# A nanobody against a cyanobacterial DUF1818 protein

The starting design is a 122-residue nanobody (VHH) that sits across a helix, a loop and several strands of its target, a DUF1818 domain-containing protein from Cyanobacteriota.

Target sequence: MSRILKSGEGWRLGWDATASEFKGLVGGNDWAIELTEEEWNDFRRLSDQLHEALQQIAQELMDEERISCELESDRIWLEAEGFPNAYSLRLIVQSGRRAEGYWENALELRQALNTIEGF

Starting nanobody: QVQLVESGGALVQPGGSLRLSCAASGFTSSIYIMRWYRQAPGKEREWVAGIGLLRGQTSYEDSVEGRFTISRDDARNTVYLQMNSLKPEDTAVYYCTKAEYDFELGSPTTYWGQGTQVTVSS

All structures and binding outcomes here are computed, not measured. Numbering is sequential along each chain and follows no antibody scheme.

In CDR3, Y101, F103 and P108 lie along the target helix bearing A53, Q56, I57 and E60. In CDR1, I31 and I33 touch target strand residues C69 and I67, and R35 forms a salt bridge with target E65, in the loop where framework W47 rests. CDR2 meets the strands around target S68, E70, E79 and E81. Each trial edits the parent sequence, meaning the best design so far.

## The CDRs on the helix and strands

What does Y101F do in CDR3?

Prediction: Y101F is expected to reduce affinity. The tyrosine lies against target A53, Q56 and I57, whereas the phenylalanine variant cannot be placed reliably. Only a hydroxyl is removed, so that group may matter, though the contacts do not show how.

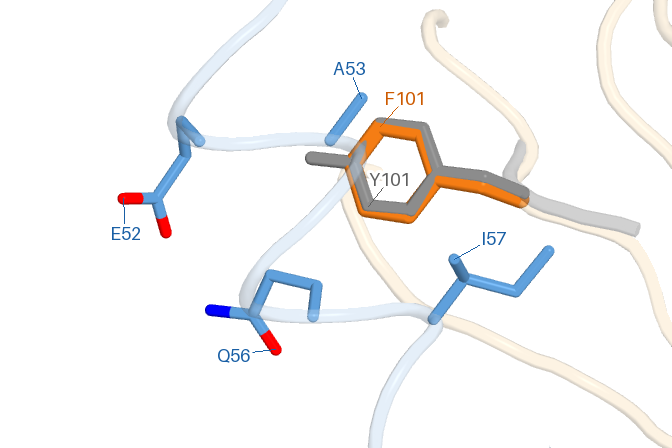
Y101F, with the old side chain in gray, the new one in orange, and target E52, A53, Q56 and I57 in blue. Only one of the repeated predictions is pictured each time, with dashes for its possible hydrogen bonds; the text follows the consensus of the predictions, so the two can differ.

How does I31L fare in CDR1?

Prediction: I31L is predicted to be beneficial and enters the parent sequence. Isoleucine touches only target C69, while leucine also reaches A53, I57 and I67. Moving the branch outward seems to fill a hydrophobic space between helix and strand. Binder F103 also gains contact with target C69.

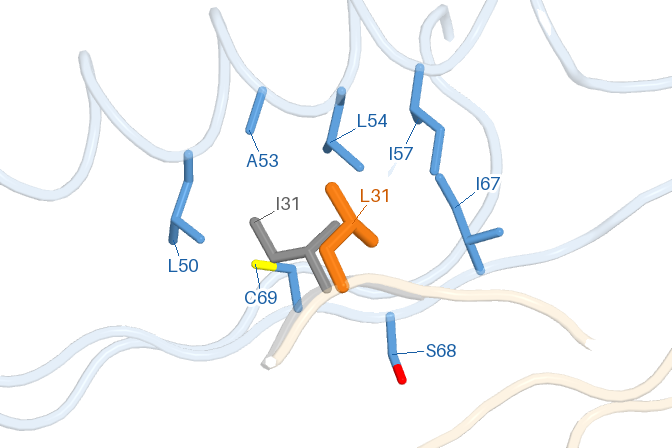
I31L among target A53, I57, I67 and C69.

What follows from I33R, also in CDR1?

Prediction: I33R is predicted to bind far worse. Isoleucine rests on target E65 and I67; with arginine, the complex has no dependable arrangement. Despite the nearby glutamate, a long, charged side chain probably fits poorly beside target I67.

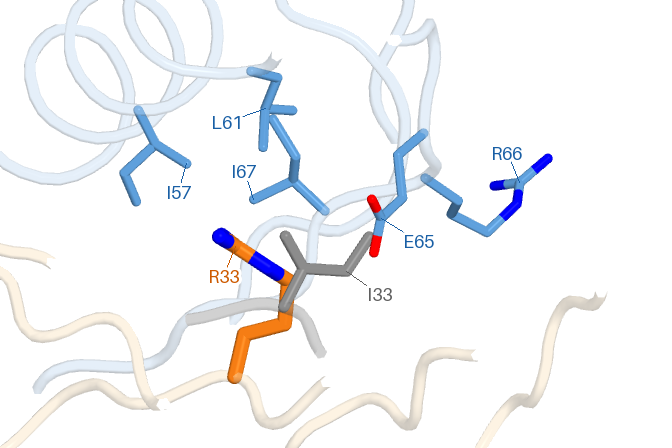
I33R near target L61, E65, R66 and I67.

What happens with L54G in CDR2?

Prediction: With L54G, predicted binding is greatly reduced. The binder's leucine spans target S68, C69, E70 and E79, and without it the docking becomes uncertain. In this parent sequence, CDR2 may depend on that packing or tolerate glycine's flexibility poorly.

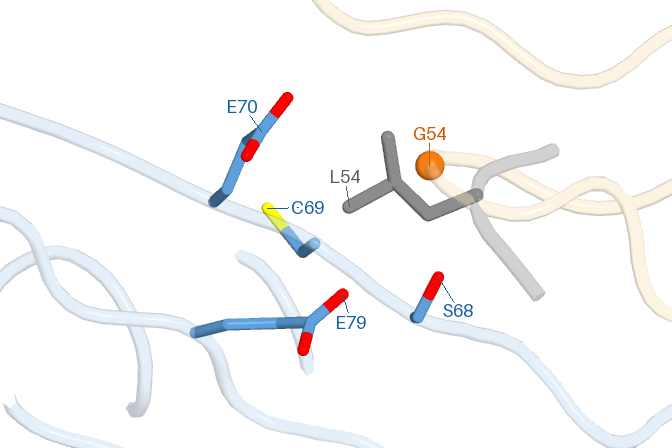
Binder L54G opposite target S68, C69, E70 and E79.

## Around the helix and its adjoining loop

How does CDR3 respond to E100Y?

Prediction: E100Y is predicted to be strongly deleterious. Glutamate only grazes target I57, yet the tyrosine variant finds no reliable placement. So faint a contact does not explain the loss; the ring may disturb the shape of CDR3.

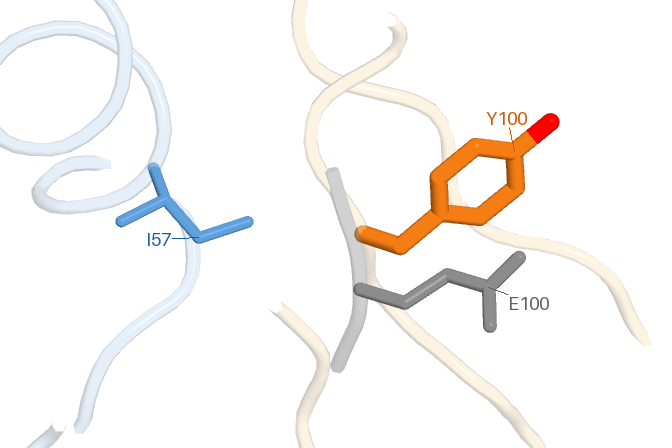
E100Y beside target I57.

What about the neighbouring edit, A99L?

Prediction: A99L is expected to enhance affinity and is carried forward. Alanine scarcely reaches target I57 and E60, while leucine settles against both, plausibly filling a gap. Elsewhere, binder S30 gains contact with target E70 and binder Y37 with target M62, although binder T110 loses its hydrogen bond to target E60.

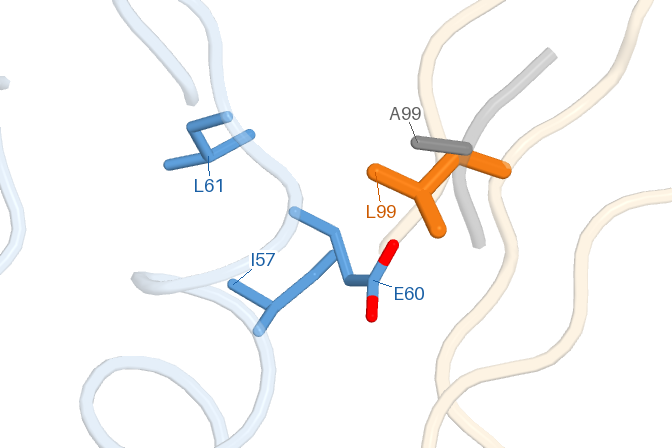
A99L with target I57, E60 and L61.

How does L31V compare in CDR1?

Prediction: L31V scores below the parent sequence. Leucine touches target A53, I57 and C69, but valine keeps only C69. Like the original isoleucine, it branches close to the backbone and seems unable to reach the helix.

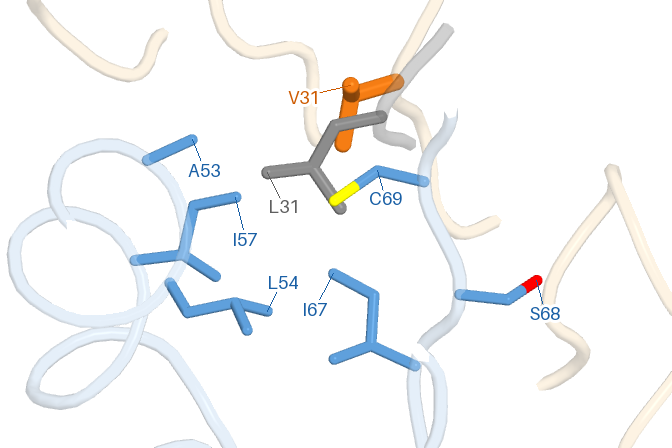
L31V among target A53, I57, I67 and C69.

What is the effect of G50P in CDR2?

Prediction: G50P is predicted to be neutral and is not kept. Proline presses against target E65, which glycine only brushes, but binder R55 loses its salt bridge to target E79. The gains and losses may cancel.

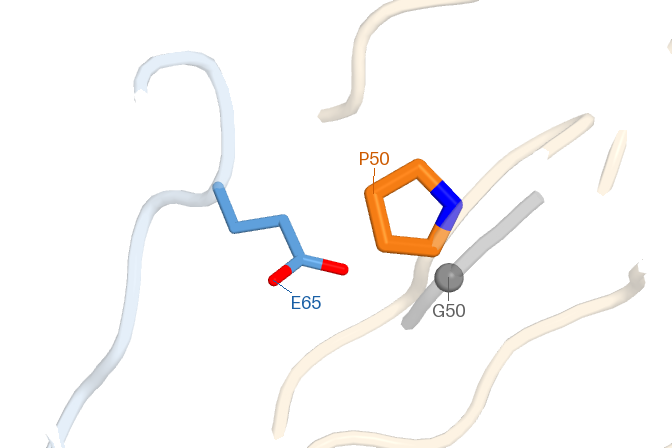
G50P next to target E65.

What does G106V change in CDR3?

Prediction: G106V is predicted to bind worse. Glycine skims target Q56, whereas valine leans on target E52, and binder L54 loses its backbone hydrogen bond to target S68. Valine may restrict a backbone shape that glycine allows, outweighing the added contact.

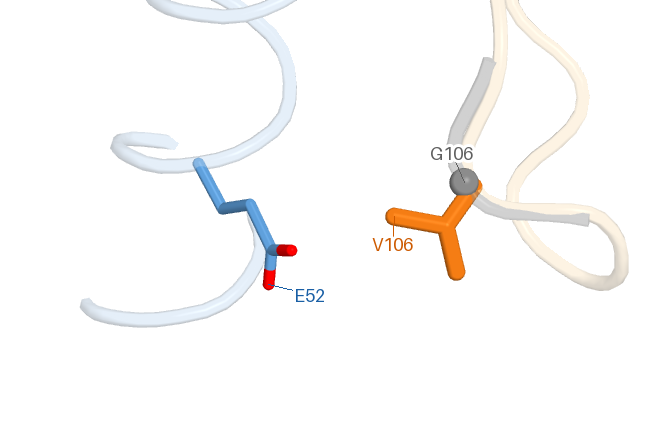
G106V beside target E52.

## The strand surface and the nearby helix

How does CDR1 take I33H?

Prediction: I33H is predicted to be deleterious. Histidine keeps the contact with target I67, gives up E65 and hydrogen-bonds to the backbone of S68. However, binder S30 loses its hold on target E70, and binder L31 leaves target A53. The larger, polar ring appears to displace its CDR1 neighbours.

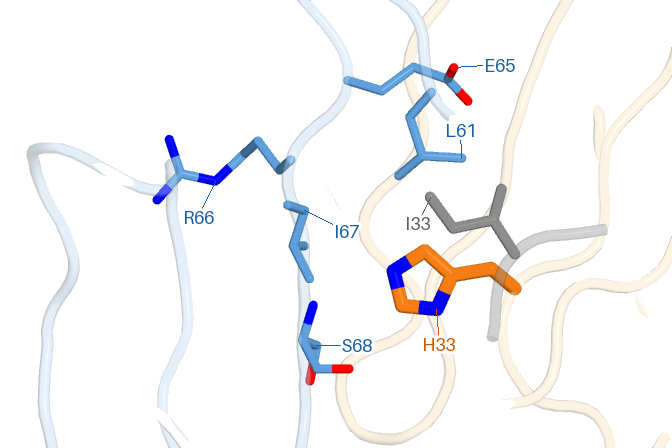
I33H near target E65, I67 and S68.

What comes of adding a charge to CDR2 with Q57D?

Prediction: Q57D leaves predicted binding essentially unchanged, and the parent sequence stays. Glutamine touches target R66 and hydrogen-bonds to target E81. Aspartate forms a salt bridge with R66 but puts a negative charge near E81, so repulsion probably offsets attraction.

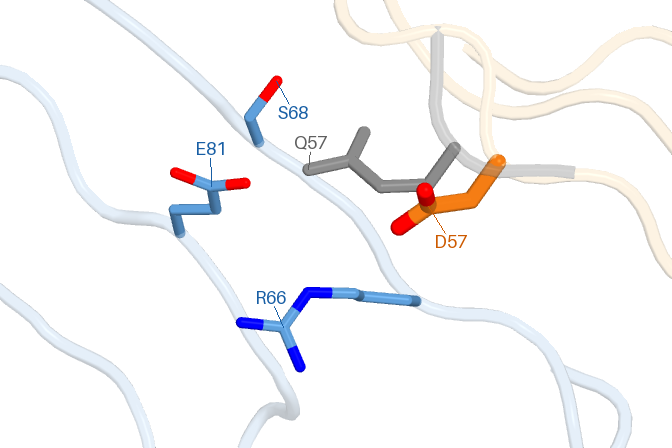
Q57D with target R66, S68 and E81.

Where does Y101V rank?

Prediction: Y101V scores below the parent sequence. Valine keeps tyrosine's contacts with target A53 and Q56 and adds I57, while binder S30 stops packing against target E70. The local contacts do not explain the drop, but together with Y101F it suggests a preference for tyrosine in this CDR3 position.

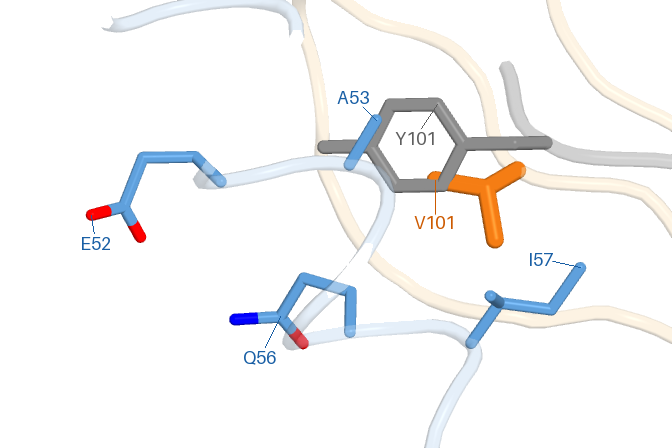
Y101V along target E52, A53, Q56 and I57.

What does L53H do in CDR2?

Prediction: L53H is predicted to bind better and joins the parent sequence. Leucine hardly meets target S68, and histidine only grazes S68 and E70. The benefit may be indirect, since binder Q57 now lies against target I67 and hydrogen-bonds to its backbone.

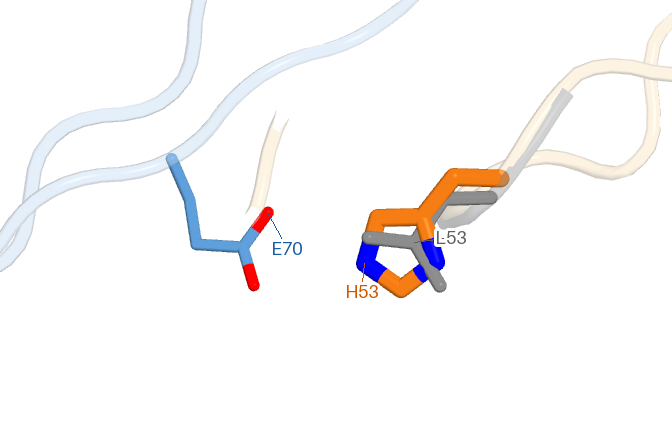
L53H beside target E70.

How does L54G fare with H53 next to it?

Prediction: Here L54G is predicted to be neutral, and leucine is retained. Glycine gives up packing against target S68, E70 and E79 and a backbone hydrogen bond to S68, while binder I33 gains target L61. The parent sequence has acquired both A99L and L53H since this edit's earlier, much poorer result, so neither alone can be credited with the tolerance.

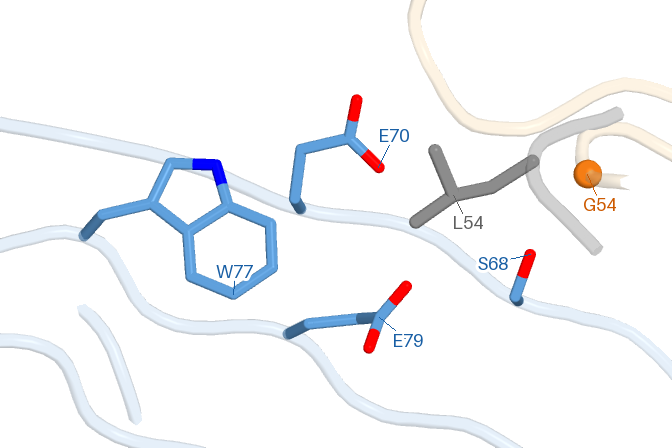
Binder L54G opposite target S68, E70, W77 and E79.

## CDR1, CDR2 and the region around the target loop

What is the outcome of I33V?

Prediction: I33V scores about level with the parent sequence and is not adopted. Isoleucine rests on target E65, while valine lightly touches L61, E65 and I67. Given the arginine and histidine results, a compact nonpolar side chain seems to matter more than any particular contact.

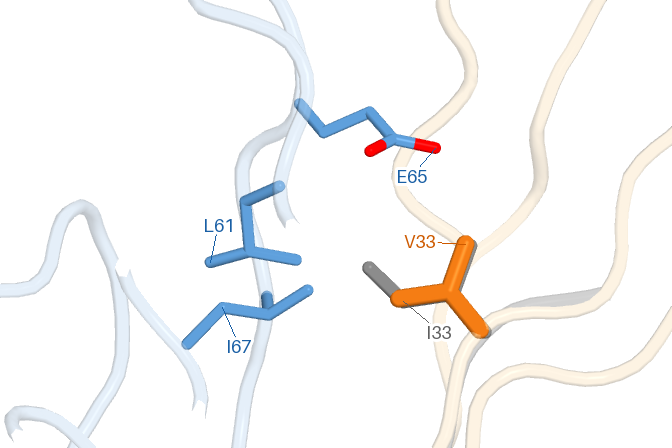
I33V near target L61, E65 and I67.

What happens when R35W exchanges a charge for a ring?

Prediction: R35W is expected to reduce affinity sharply. Arginine makes a salt bridge with target E65 and a hydrogen bond to the backbone of target E60. Tryptophan makes neither and lies against target L61, while binder S30 and L31 also lose contacts. Hydrophobic bulk appears a poor substitute for this polar anchor.

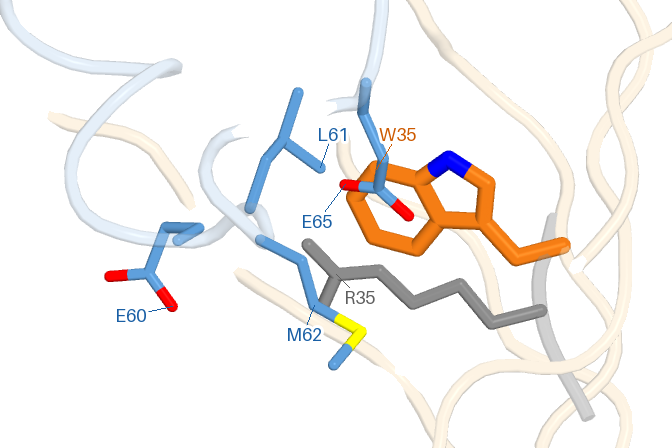
R35W with target E60, L61, M62 and E65.

What does L31G do in CDR1?

Prediction: L31G is predicted to bind far worse. Leucine nestles among target A53, L54, I57, I67 and C69, whereas glycine merely skirts the strand from I67 to C69. This probably leaves the hydrophobic pocket unfilled.

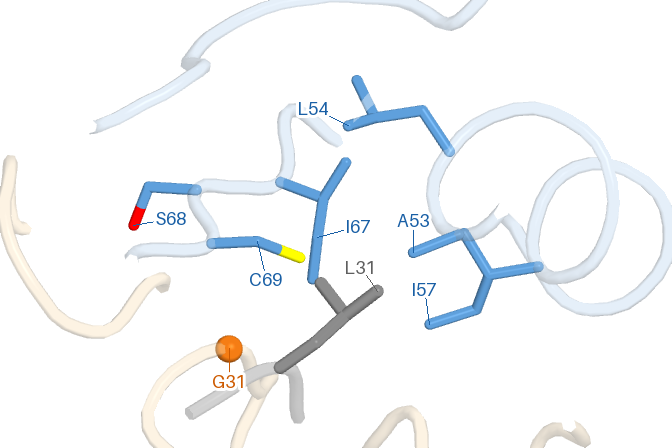
L31G among target A53, L54, I57, I67 and C69.

How does CDR2 respond to S59I?

Prediction: With S59I, predicted binding is about the same, and serine stays. Serine touches target E64 and E65, isoleucine only E65, and binder Q57 loses its hold on target I67. A larger nonpolar group seems to offer little beside this acidic loop.

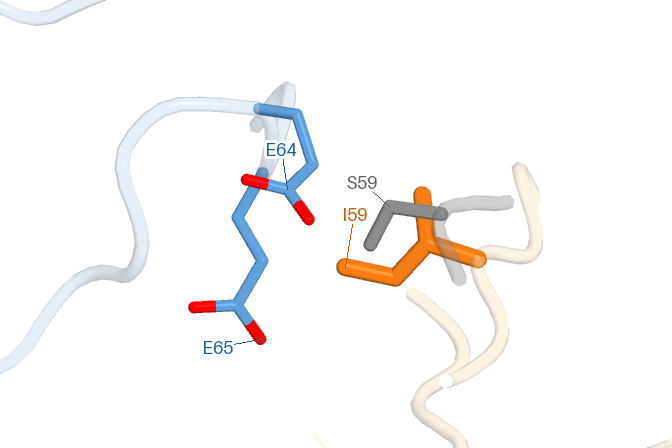
S59I beside target E64 and E65.

## The whole interface

The best design carries I31L, A99L and L53H and is predicted to bind far better than the start, with a confidently modelled interface.

Final nanobody: QVQLVESGGALVQPGGSLRLSCAASGFTSSLYIMRWYRQAPGKEREWVAGIGHLRGQTSYEDSVEGRFTISRDDARNTVYLQMNSLKPEDTAVYYCTKLEYDFELGSPTTYWGQGTQVTVSS

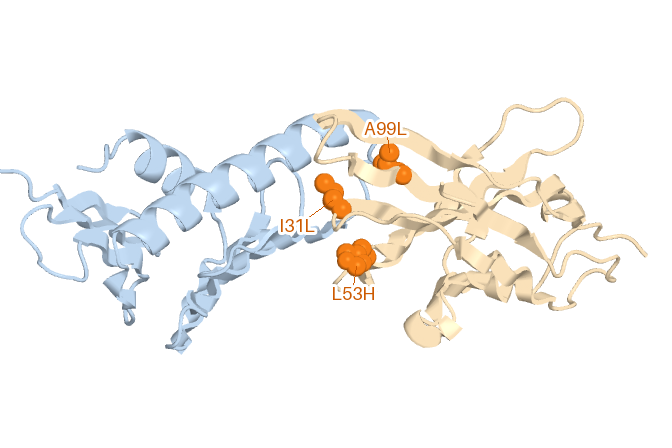
The final complex, with the target in pale blue, the binder in pale orange and the side chains that differ from the start as orange spheres.

The predictions favor nonpolar side chains that reach the target helix: leucine at binder position 31, in the pocket between helix and strand, and leucine at 99, against target I57 and E60. They also favor arginine at 35 to pair with target E65, tyrosine at 101 along the helix, and a compact isoleucine or valine at 33.

In CDR2, histidine is preferred to leucine at 53, perhaps indirectly. Leucine is the safer choice at binder position 54, although its importance depends on the surrounding sequence. Positions 50, 57 and 59 tolerate the edits tried without gaining from them.

The predictions argue against shortening position 31 or branching it near the backbone, putting large polar residues at 33, trading R35 for tryptophan, and replacing Y101 with phenylalanine or valine. They also disfavor tyrosine at 100 and valine at 106, even though the original residues there make little contact with the target.